# Designing a minibinder for a Sphingomonas acyl-CoA thioesterase

The target is an acyl-CoA thioesterase from Sphingomonas.

Target sequence: MSLDNLSRRASNRPAVRERRLERIMARNQFWMTERIRVRFTEVDRQSIVQNGAYFTYFSVALNEYFRALPFDRDGENPGAGFHVVSAEIQYRAPLRFDELFDIGARISRVGRSSFTMAYEIFRADGEDAIITGSQVWVNTDQTTRKATPLPDSFRDRVAAAEKQNVEFA

Starting binder sequence: DDDEDFDIVEVESDDGQPEFEILAPISDFFSQSRIMHALANAAMEKLEGVGGDMTISLRLHRIPTDDDDDPDLYRMRAVVEAH

Backbone model:
Amino acid sequence: MSLDNLSRRASNRPAVRERRLERIMARNQFWMTERIRVRFTEVDRQSIVQNGAYFTYFSVALNEYFRALPFDRDGENPGAGFHVVSAEIQYRAPLRFDELFDIGARISRVGRSSFTMAYEIFRADGEDAIITGSQVWVNTDQTTRKATPLPDSFRDRVAAAEKQNVEFA
Amino acid sequence: DDDEDFDIVEVESDDGQPEFEILAPISDFFSQSRIMHALANAAMEKLEGVGGDMTISLRLHRIPTDDDDDPDLYRMRAVVEAH
């Protein structure tokens, strides 16, 4: 079957919303934060960050999270074996060109083969989260392309880093 | 645009909210930001004069094929909600 025939088969859709938004945390509850400056390529003509570009910031935070929290994995890139199955983002106020901001990242939940990243963006001089988001990632065997259990080292390191702020399923 | 051209299709949800979807093999969903970036931009372009808080939700679903020679396809659909 070619890709040209996909639209006919893609009309099926779940009827029920699956997730509530993650609980908003105070700025100081993030053990991992990354300071980023908005670059020219991320903004529109009004110098406002494009709504999709925030996922690039989430990607930066995800990579820095796993740089700080290494675990036993065959891949060379911490994110190479994870695929995304869901995401949510809430926009309360925009960022502008050349603005400095902080993004906090945490793992809020760990399942057998999945984990949830939660992100919050703060202006450099602000305490309120102006953008919040979450992503559910699934650990995937690179050969079979099937979900595979997260390594014990992953669970242990997350428990040590997130303490009471993470739920294990 | 030319190397990252996703076929994004607008569909109508049960509650009348606009939804946007992309169909692709699983390999396109290992990119941590590309598809979500494209879907979020497409979804927000359709919302003229939007004020207040906005939420975008994205969900991935596997669409099995009947032909063992064809890889399974995956659908990611973006839903936008105003608050």

All structures and binding effects described here are computed predictions, and none has been measured.

## D53V

What happens when valine replaces Asp53 in the binder's second strand? The mutant scores about level with the starting design, which remains the running best. Asp53 forms a salt bridge with target Arg92. Valine gives up the charge but lies against Arg92 and Gln90, while binder Thr55 gains a hydrogen bond to Gln90. The salt bridge appears replaceable, perhaps because the new contacts compensate.

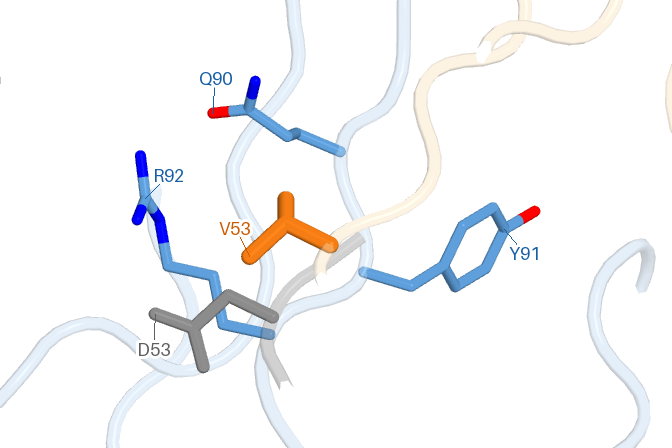
D53V beside target Gln90, Tyr91 and Arg92, with the old side chain gray, the new one orange and target residues blue. Dashes in these pictures mark polar contacts in a single prediction; only those that persist from model to model count as bonds in the text.

## M36V

How does the binder's first helix take a valine in place of Met36? The prediction hardly moves, and methionine stays. Met36 reaches both Phe55 and Val84 of the target, whereas the shorter valine touches only Phe55. Binder Leu58 also loses its contact with that ring. A smaller side chain seems tolerable here, at least when it is still nonpolar.

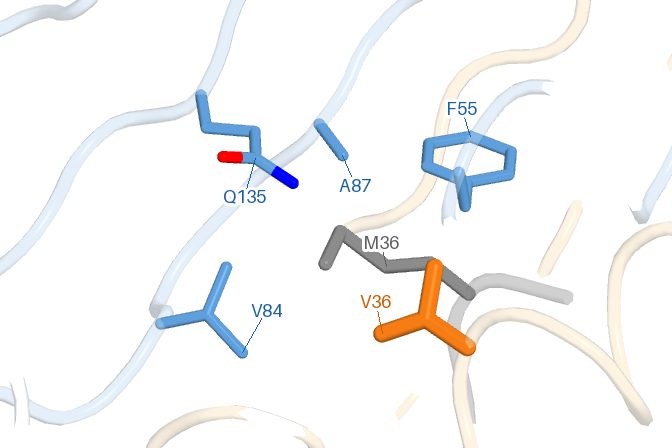
M36V with target Phe55, Val84, Ala87 and Gln135.

## Q32H + D53G + L58I

What comes of combining Q32H in the first helix with D53G and L58I in the second strand? There is no clear predicted gain or loss, so none is kept. Gln32 only skims the target, while histidine settles against target Val84. Gly53 loses the Arg92 salt bridge but makes a backbone hydrogen bond with target Tyr91. Ile58 keeps leucine's backbone bond to target Ala87 without its packing against Ala87 and Phe55. These effects may cancel, though they cannot be separated.

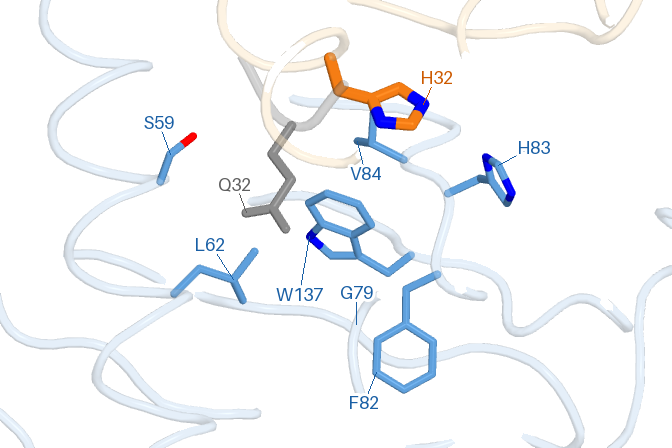
Q32H with target Ser59, Leu62, Gly79, Phe82, His83, Val84 and Trp137.

## T55Y + R75I + R77A

Suppose the second strand takes T55Y while the third takes R75I and R77A: how does the mutant fare? It scores below the running best and is dropped. Originally, binder Arg75 donates a hydrogen bond to the backbone of target Ala10, and binder Thr55 and Arg77 only brush the surface. The mutant cannot be placed reliably on the target, so its contacts offer no explanation and no single substitution can be blamed.

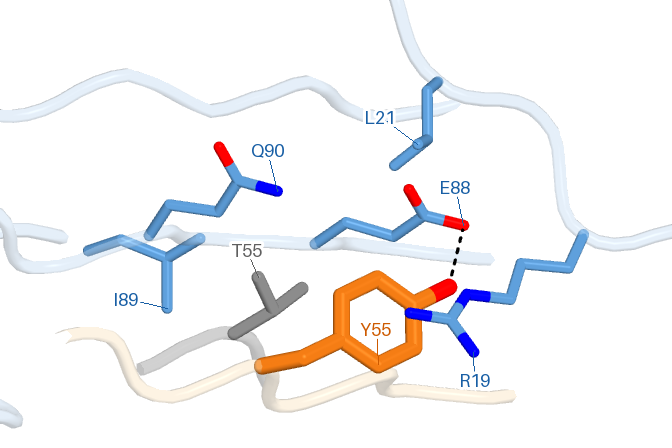
T55Y with target Arg19, Leu21, Glu88, Ile89 and Gln90.

## Q32F

What does phenylalanine do in place of Gln32 in the binder's first helix? It brings a predicted gain, and the mutant becomes the running best. Glutamine makes only glancing contacts, whereas the new ring rests against target Phe55. The binder also shifts: its Ala40, Met54 and Leu60 pick up target Asn51, Tyr91 and Ser86 respectively, although Ser33 and Leu58 leave Phe55. A large nonpolar ring plausibly suits this aromatic patch better than an amide, but the shift may contribute too.

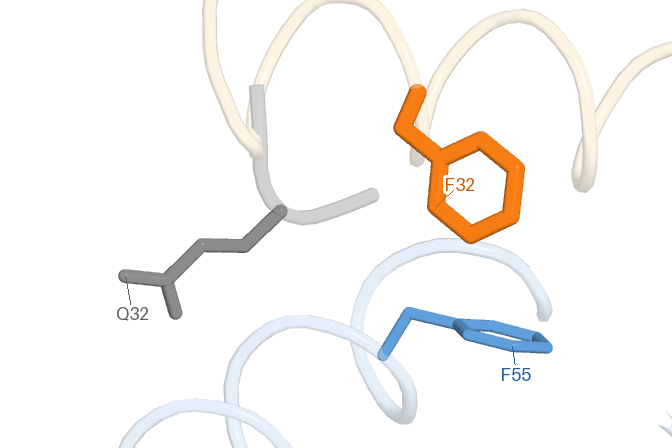
Q32F with target Phe55, the old binder laid onto the new pose.

## I56V

Does it matter if Ile56, in the binder's second strand, is shortened to valine? The mutant scores below the running best, so isoleucine stays. Both residues make a backbone hydrogen bond with target Ile89, and valine even adds side-chain contact with it in this model. The contacts do not explain the loss.

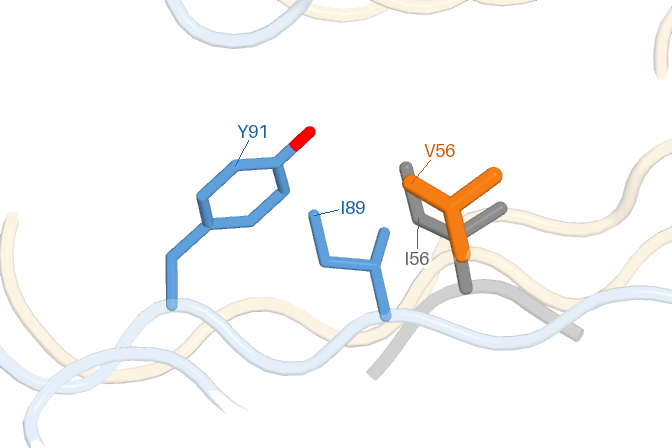
I56V with target Ile89 and Tyr91.

## L60R

What follows when arginine replaces Leu60, farther along that strand? The result is a predicted loss, and the substitution is discarded. Leucine lies against target Val85 and Ser86 and pairs its backbone with Val85. Arginine keeps the Val85 contacts and adds a hydrogen bond to the backbone of target Val84, but Ser86 is left behind and the binder shifts. One inference is that a long, charged side chain fits this largely nonpolar spot poorly, despite the extra bond.

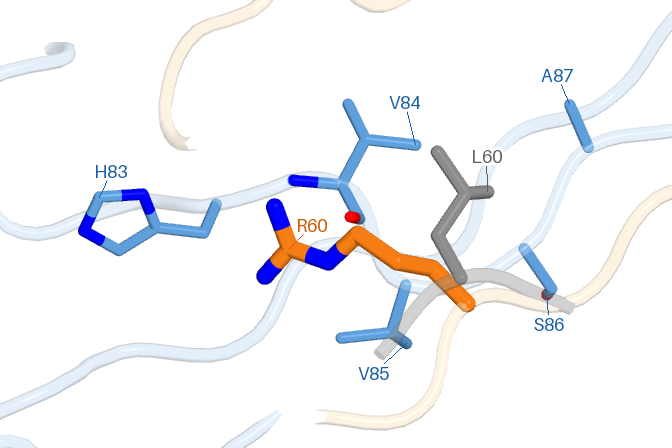
L60R with target His83, Val84, Val85, Ser86 and Ala87.

## M44Q

How does glutamine compare with Met44 in the binder's first helix? It scores above the running best and is carried forward with Phe32. Either side chain just grazes target Asn51, so the visible differences lie elsewhere. Binder His37 and Tyr74 gain hydrogen bonds to target Gln50 and His83 respectively, while the Arg92 salt bridge disappears. An amide may suit the polar surroundings of Asn51, but the local contacts do not establish the cause.

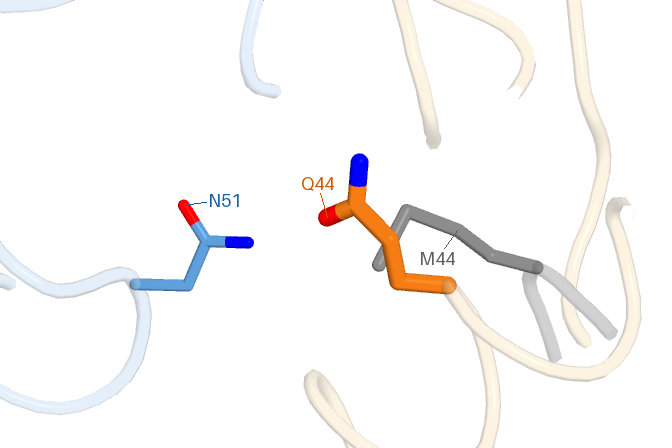
M44Q with target Asn51.

## L60F

What if binder Leu60 becomes phenylalanine? This mutant falls below the running best, and leucine is retained. Both side chains touch target Val84, Val85 and Ser86, with the backbone bond to Val85 intact. Elsewhere, binder Tyr74 loses its hydrogen bond to target His83. Since arginine also brings a predicted loss here, the position may prefer leucine's size and shape, with nonpolar character alone being insufficient.

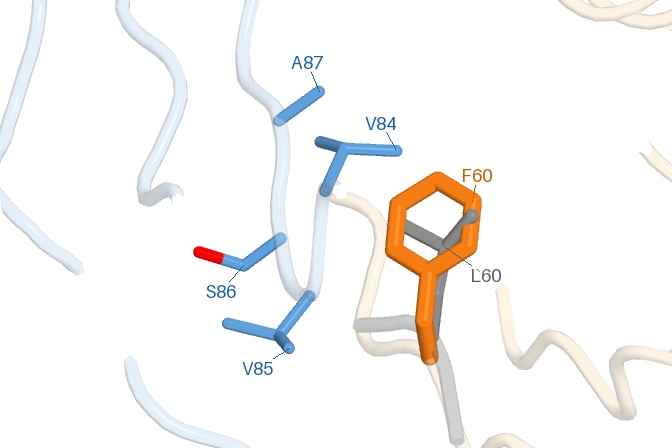
L60F with target Val84, Val85, Ser86 and Ala87.

## I56V with Gln44 in place

How does I56V behave now that the binder carries Gln44? It again gives a predicted loss and is set aside. This time isoleucine nestles against target Ile89, while valine keeps only the backbone hydrogen bond. Reduced reach is a tempting explanation, but the earlier valine mutant gains that very contact and still scores lower. The preference for isoleucine is more consistent than any explanation from the contacts.

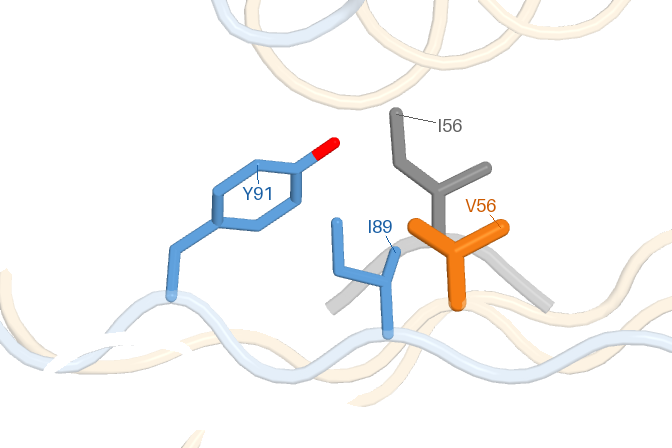
I56V with target Ile89 and Tyr91.

## N41Q

Is anything changed by lengthening Asn41, in the binder's first helix, to glutamine? The two designs score about the same, and asparagine stays. Asn41 has no stable partner in this model, and glutamine only just reaches target Gln50. Elsewhere, binder Ser33 gains a hydrogen bond to the backbone of target Phe55, while binder Asp68 loses a salt bridge with target Arg145. The longer amide seems to offer little.

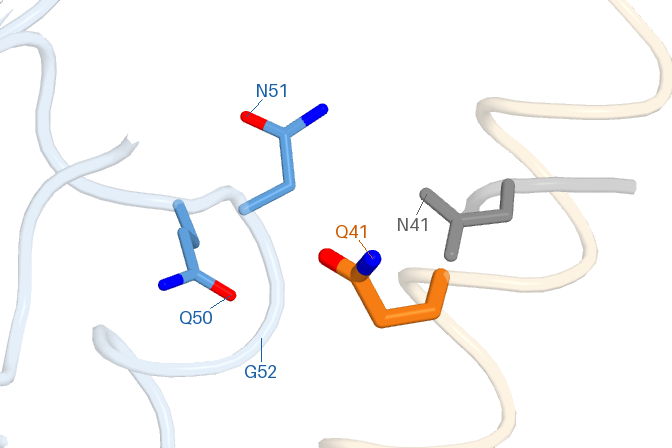
N41Q with target Gln50, Asn51 and Gly52.

## H37Y + G51S + G52I

What is the effect of H37Y in the first helix together with G51S and G52I in the loop before the second strand? The predicted gain is large, and all three substitutions enter the running best.

Tyr37 gives up histidine's hydrogen bond to target Gln50 and lies over target Gly52 and Ala53, whose small size leaves room for a ring. The binder's two glycines hardly engage the target. In their place, Ser51 makes a backbone hydrogen bond to target Asn51, and Ile52 covers target Arg92, Ala93 and Pro94. Binder Asn41 also gains hydrogen bonds to target Gln50 and the Gly52 backbone. Added contact surface and a less flexible loop could both help, but the credit belongs to the group.

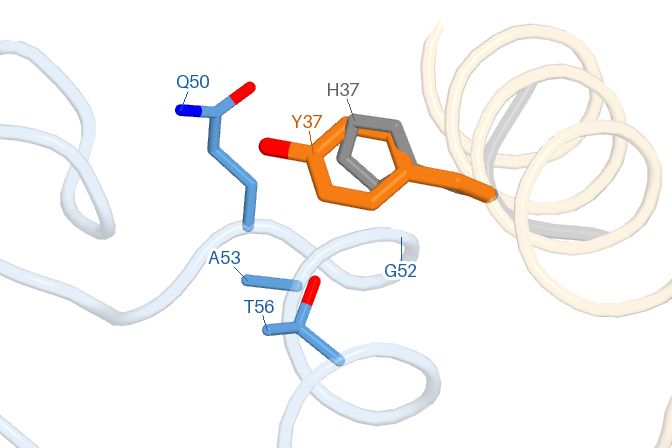
H37Y with target Gln50, Gly52, Ala53 and Thr56, the old binder laid onto the new pose.

## L58I

Can swapping Leu58 for its isomer isoleucine, in the binder's second strand, make a difference? It does: the mutant scores above the running best and takes its place. Both residues touch target Ala87 and share a backbone hydrogen bond with it, so the contacts leave the gain unexplained. Side chains branched at the beta carbon tend to favor strands, which may help. The same substitution is part of an earlier neutral trio, where its companions or the different background could mask a benefit.

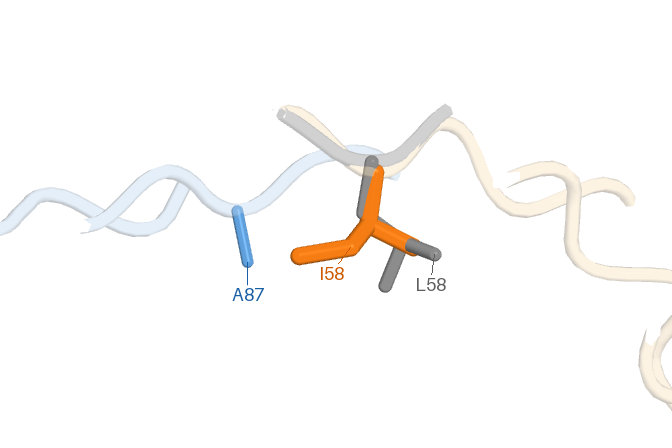
L58I with target Ala87.

## D14P + I56V + H83Q

Where does the binder land with the loop substitutions D14P and H83Q alongside I56V in the strand? It scores below the running best, and none is adopted. Neither aspartate nor proline at binder position 14 holds a target contact, and Gln83 loses the faint contact that the binder's His83 makes with target Gln90. Val56 keeps target Ile89 but no longer reaches Tyr91. The loss agrees with the results for I56V alone, though the other substitutions may share in it.

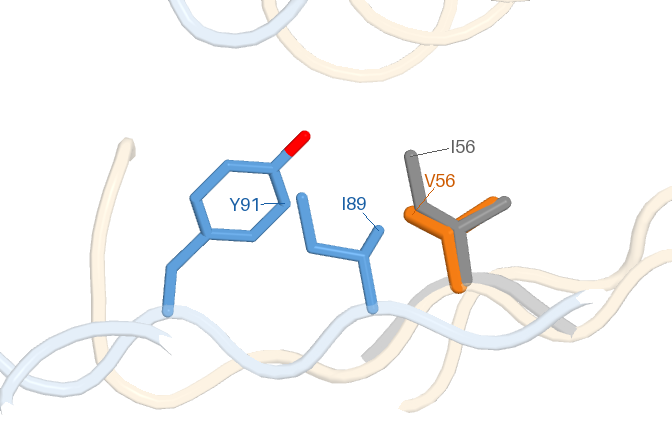
I56V with target Ile89 and Tyr91.

## S33L

What does leucine offer in place of Ser33 in the binder's first helix? The prediction is essentially unchanged, so serine remains. Serine forms hydrogen bonds to target Ser59 and the backbone of target Phe55, and leucine exchanges them for packing against the same residues. Meanwhile, binder Phe32 loses touch with target Gln135 and Trp137. This looks like an even trade.

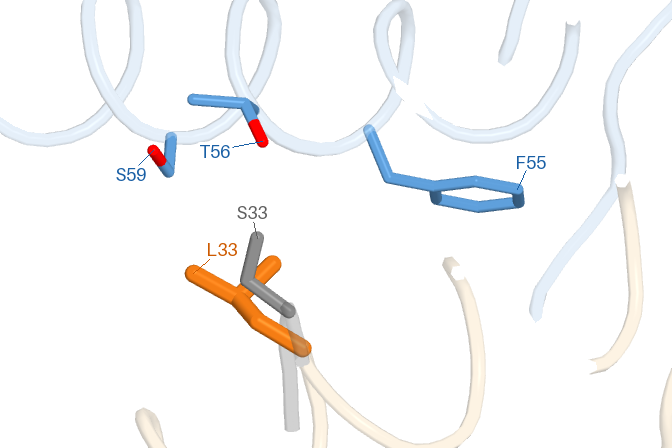
S33L with target Phe55, Thr56 and Ser59.

## R59I + D68P + Y74R

How does the binder respond to R59I in the second strand, D68P in the following loop and Y74R in the third strand? The predicted loss is large, and the running best stands.

Position 59 touches the target only lightly with either residue. In this comparison, however, the running best has Asp68 holding target Arg145 through a salt bridge and a backbone hydrogen bond, and Tyr74 lying against target His83 and hydrogen bonding to it. Pro68 and Arg74 keep none of this, and the binder shifts. Removing a negative charge and adding a positive one near Arg145 may be unfavorable, although the individual effects are unresolved.

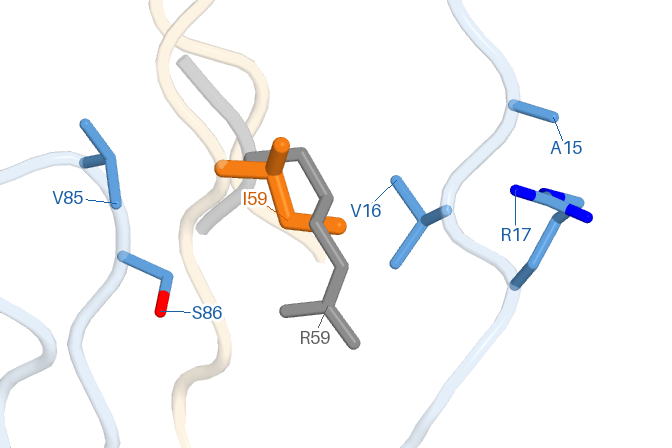
R59I with target Ala15, Val16, Arg17, Val85 and Ser86, the old binder laid onto the new pose.

## S33F + N41Q + I56V

What results from S33F and N41Q in the first helix, combined with I56V in the second strand? The mutant scores about even with the running best and is not kept. Phe33 trades serine's hydrogen bonds for contact with target Phe55, Phe58, Ser59 and Leu62. Gln41 bonds to the backbones of target Asn51 and Gly52, giving up Gln50, and Val56 again loses target Tyr91. The broader helix contacts may offset a cost from valine, but that is not tested separately.

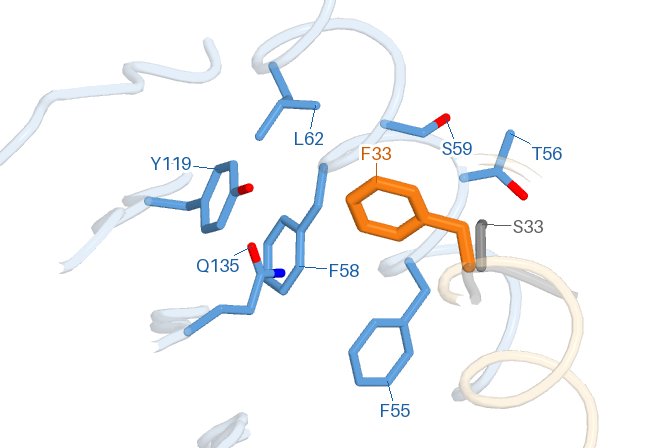
S33F with target Phe55, Thr56, Phe58, Ser59, Leu62, Tyr119 and Gln135.

## M36Q

What happens if Met36, in the binder's first helix, becomes the similarly sized glutamine? The mutant scores far below the running best, so methionine stays. Glutamine keeps the contact with target Phe55 and adds a hydrogen bond to target Gln135. Yet the binder shifts, its Phe29 leaving target Leu62 and its Phe32 leaving Gln135 and Trp137. Given that valine is tolerated in the starting design, polarity is the likely problem: burying an amide among nonpolar groups can cost more than a hydrogen bond returns.

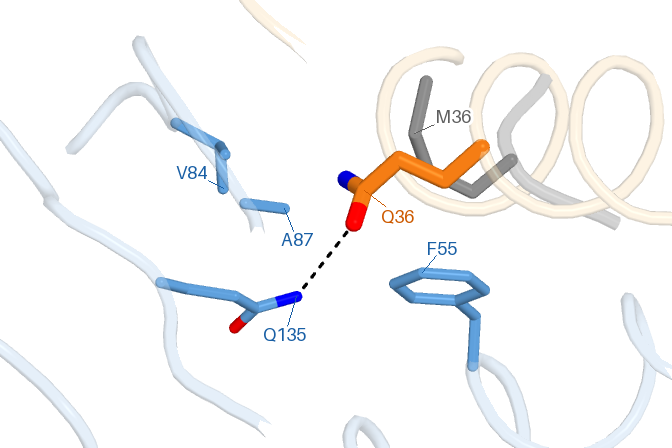
M36Q with target Phe55, Val84, Ala87 and Gln135.

## The overall best design

The overall best carries Q32F + H37Y + M44Q + G51S + G52I + L58I. It scores far above the starting design, and its interface is predicted with confidence.

Final binder sequence: DDDEDFDIVEVESDDGQPEFEILAPISDFFSFSRIMYALANAAQEKLEGVSIDMTISIRLHRIPTDDDDDPDLYRMRAVVEAH

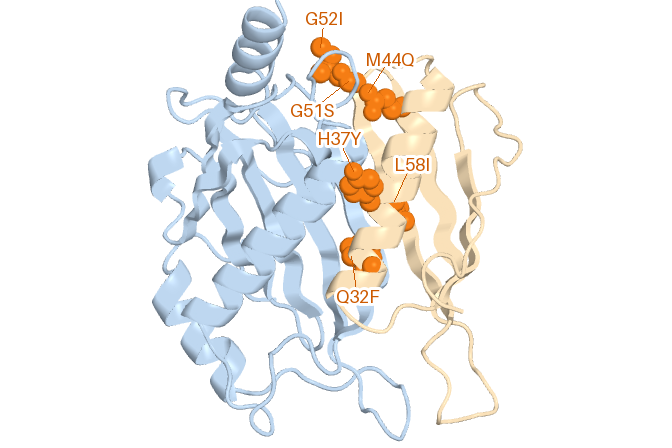
The whole final complex, with the target pale blue, the binder pale orange and the side chains that differ from the start as orange spheres.

## What this target wants from a binder

The predictions favor a binder strand that pairs its backbone with target Val85, Ala87, Ile89 and Tyr91, supported by nonpolar side chains of the right shape. Binder Met54 lies against Tyr91, and the preferred residues beyond it are isoleucine at 56 and 58 and leucine at 60. The Arg92 salt bridge appears dispensable.

On the binder's helix, they favor phenylalanine at 32 and a nonpolar residue at 36, which with Phe29 cover the patch around target Phe55, Leu62, Val84 and Trp137. Position 33 is more permissive. Toward target Gln50 and Asn51, the helix presents the amides Asn41 and Gln44. Binder Tyr37, Ser51 and Ile52 are favored as a set, extending the interface over target Gly52 and Ala53 and the loop from Arg92 to Pro94. On the other flank, binder Asp68, Asp72 and Tyr74 supply acidic and aromatic partners for target Arg145 and His83.

The predictions argue against glutamine at binder position 36, valine at 56, arginine or phenylalanine at 60, and the combinations that remove Asp68 with Tyr74 or Arg75 with Arg77. They also caution against judging a substitution by a new hydrogen bond, since at both 36 and 60 such a bond accompanies a shifted binder and a predicted loss.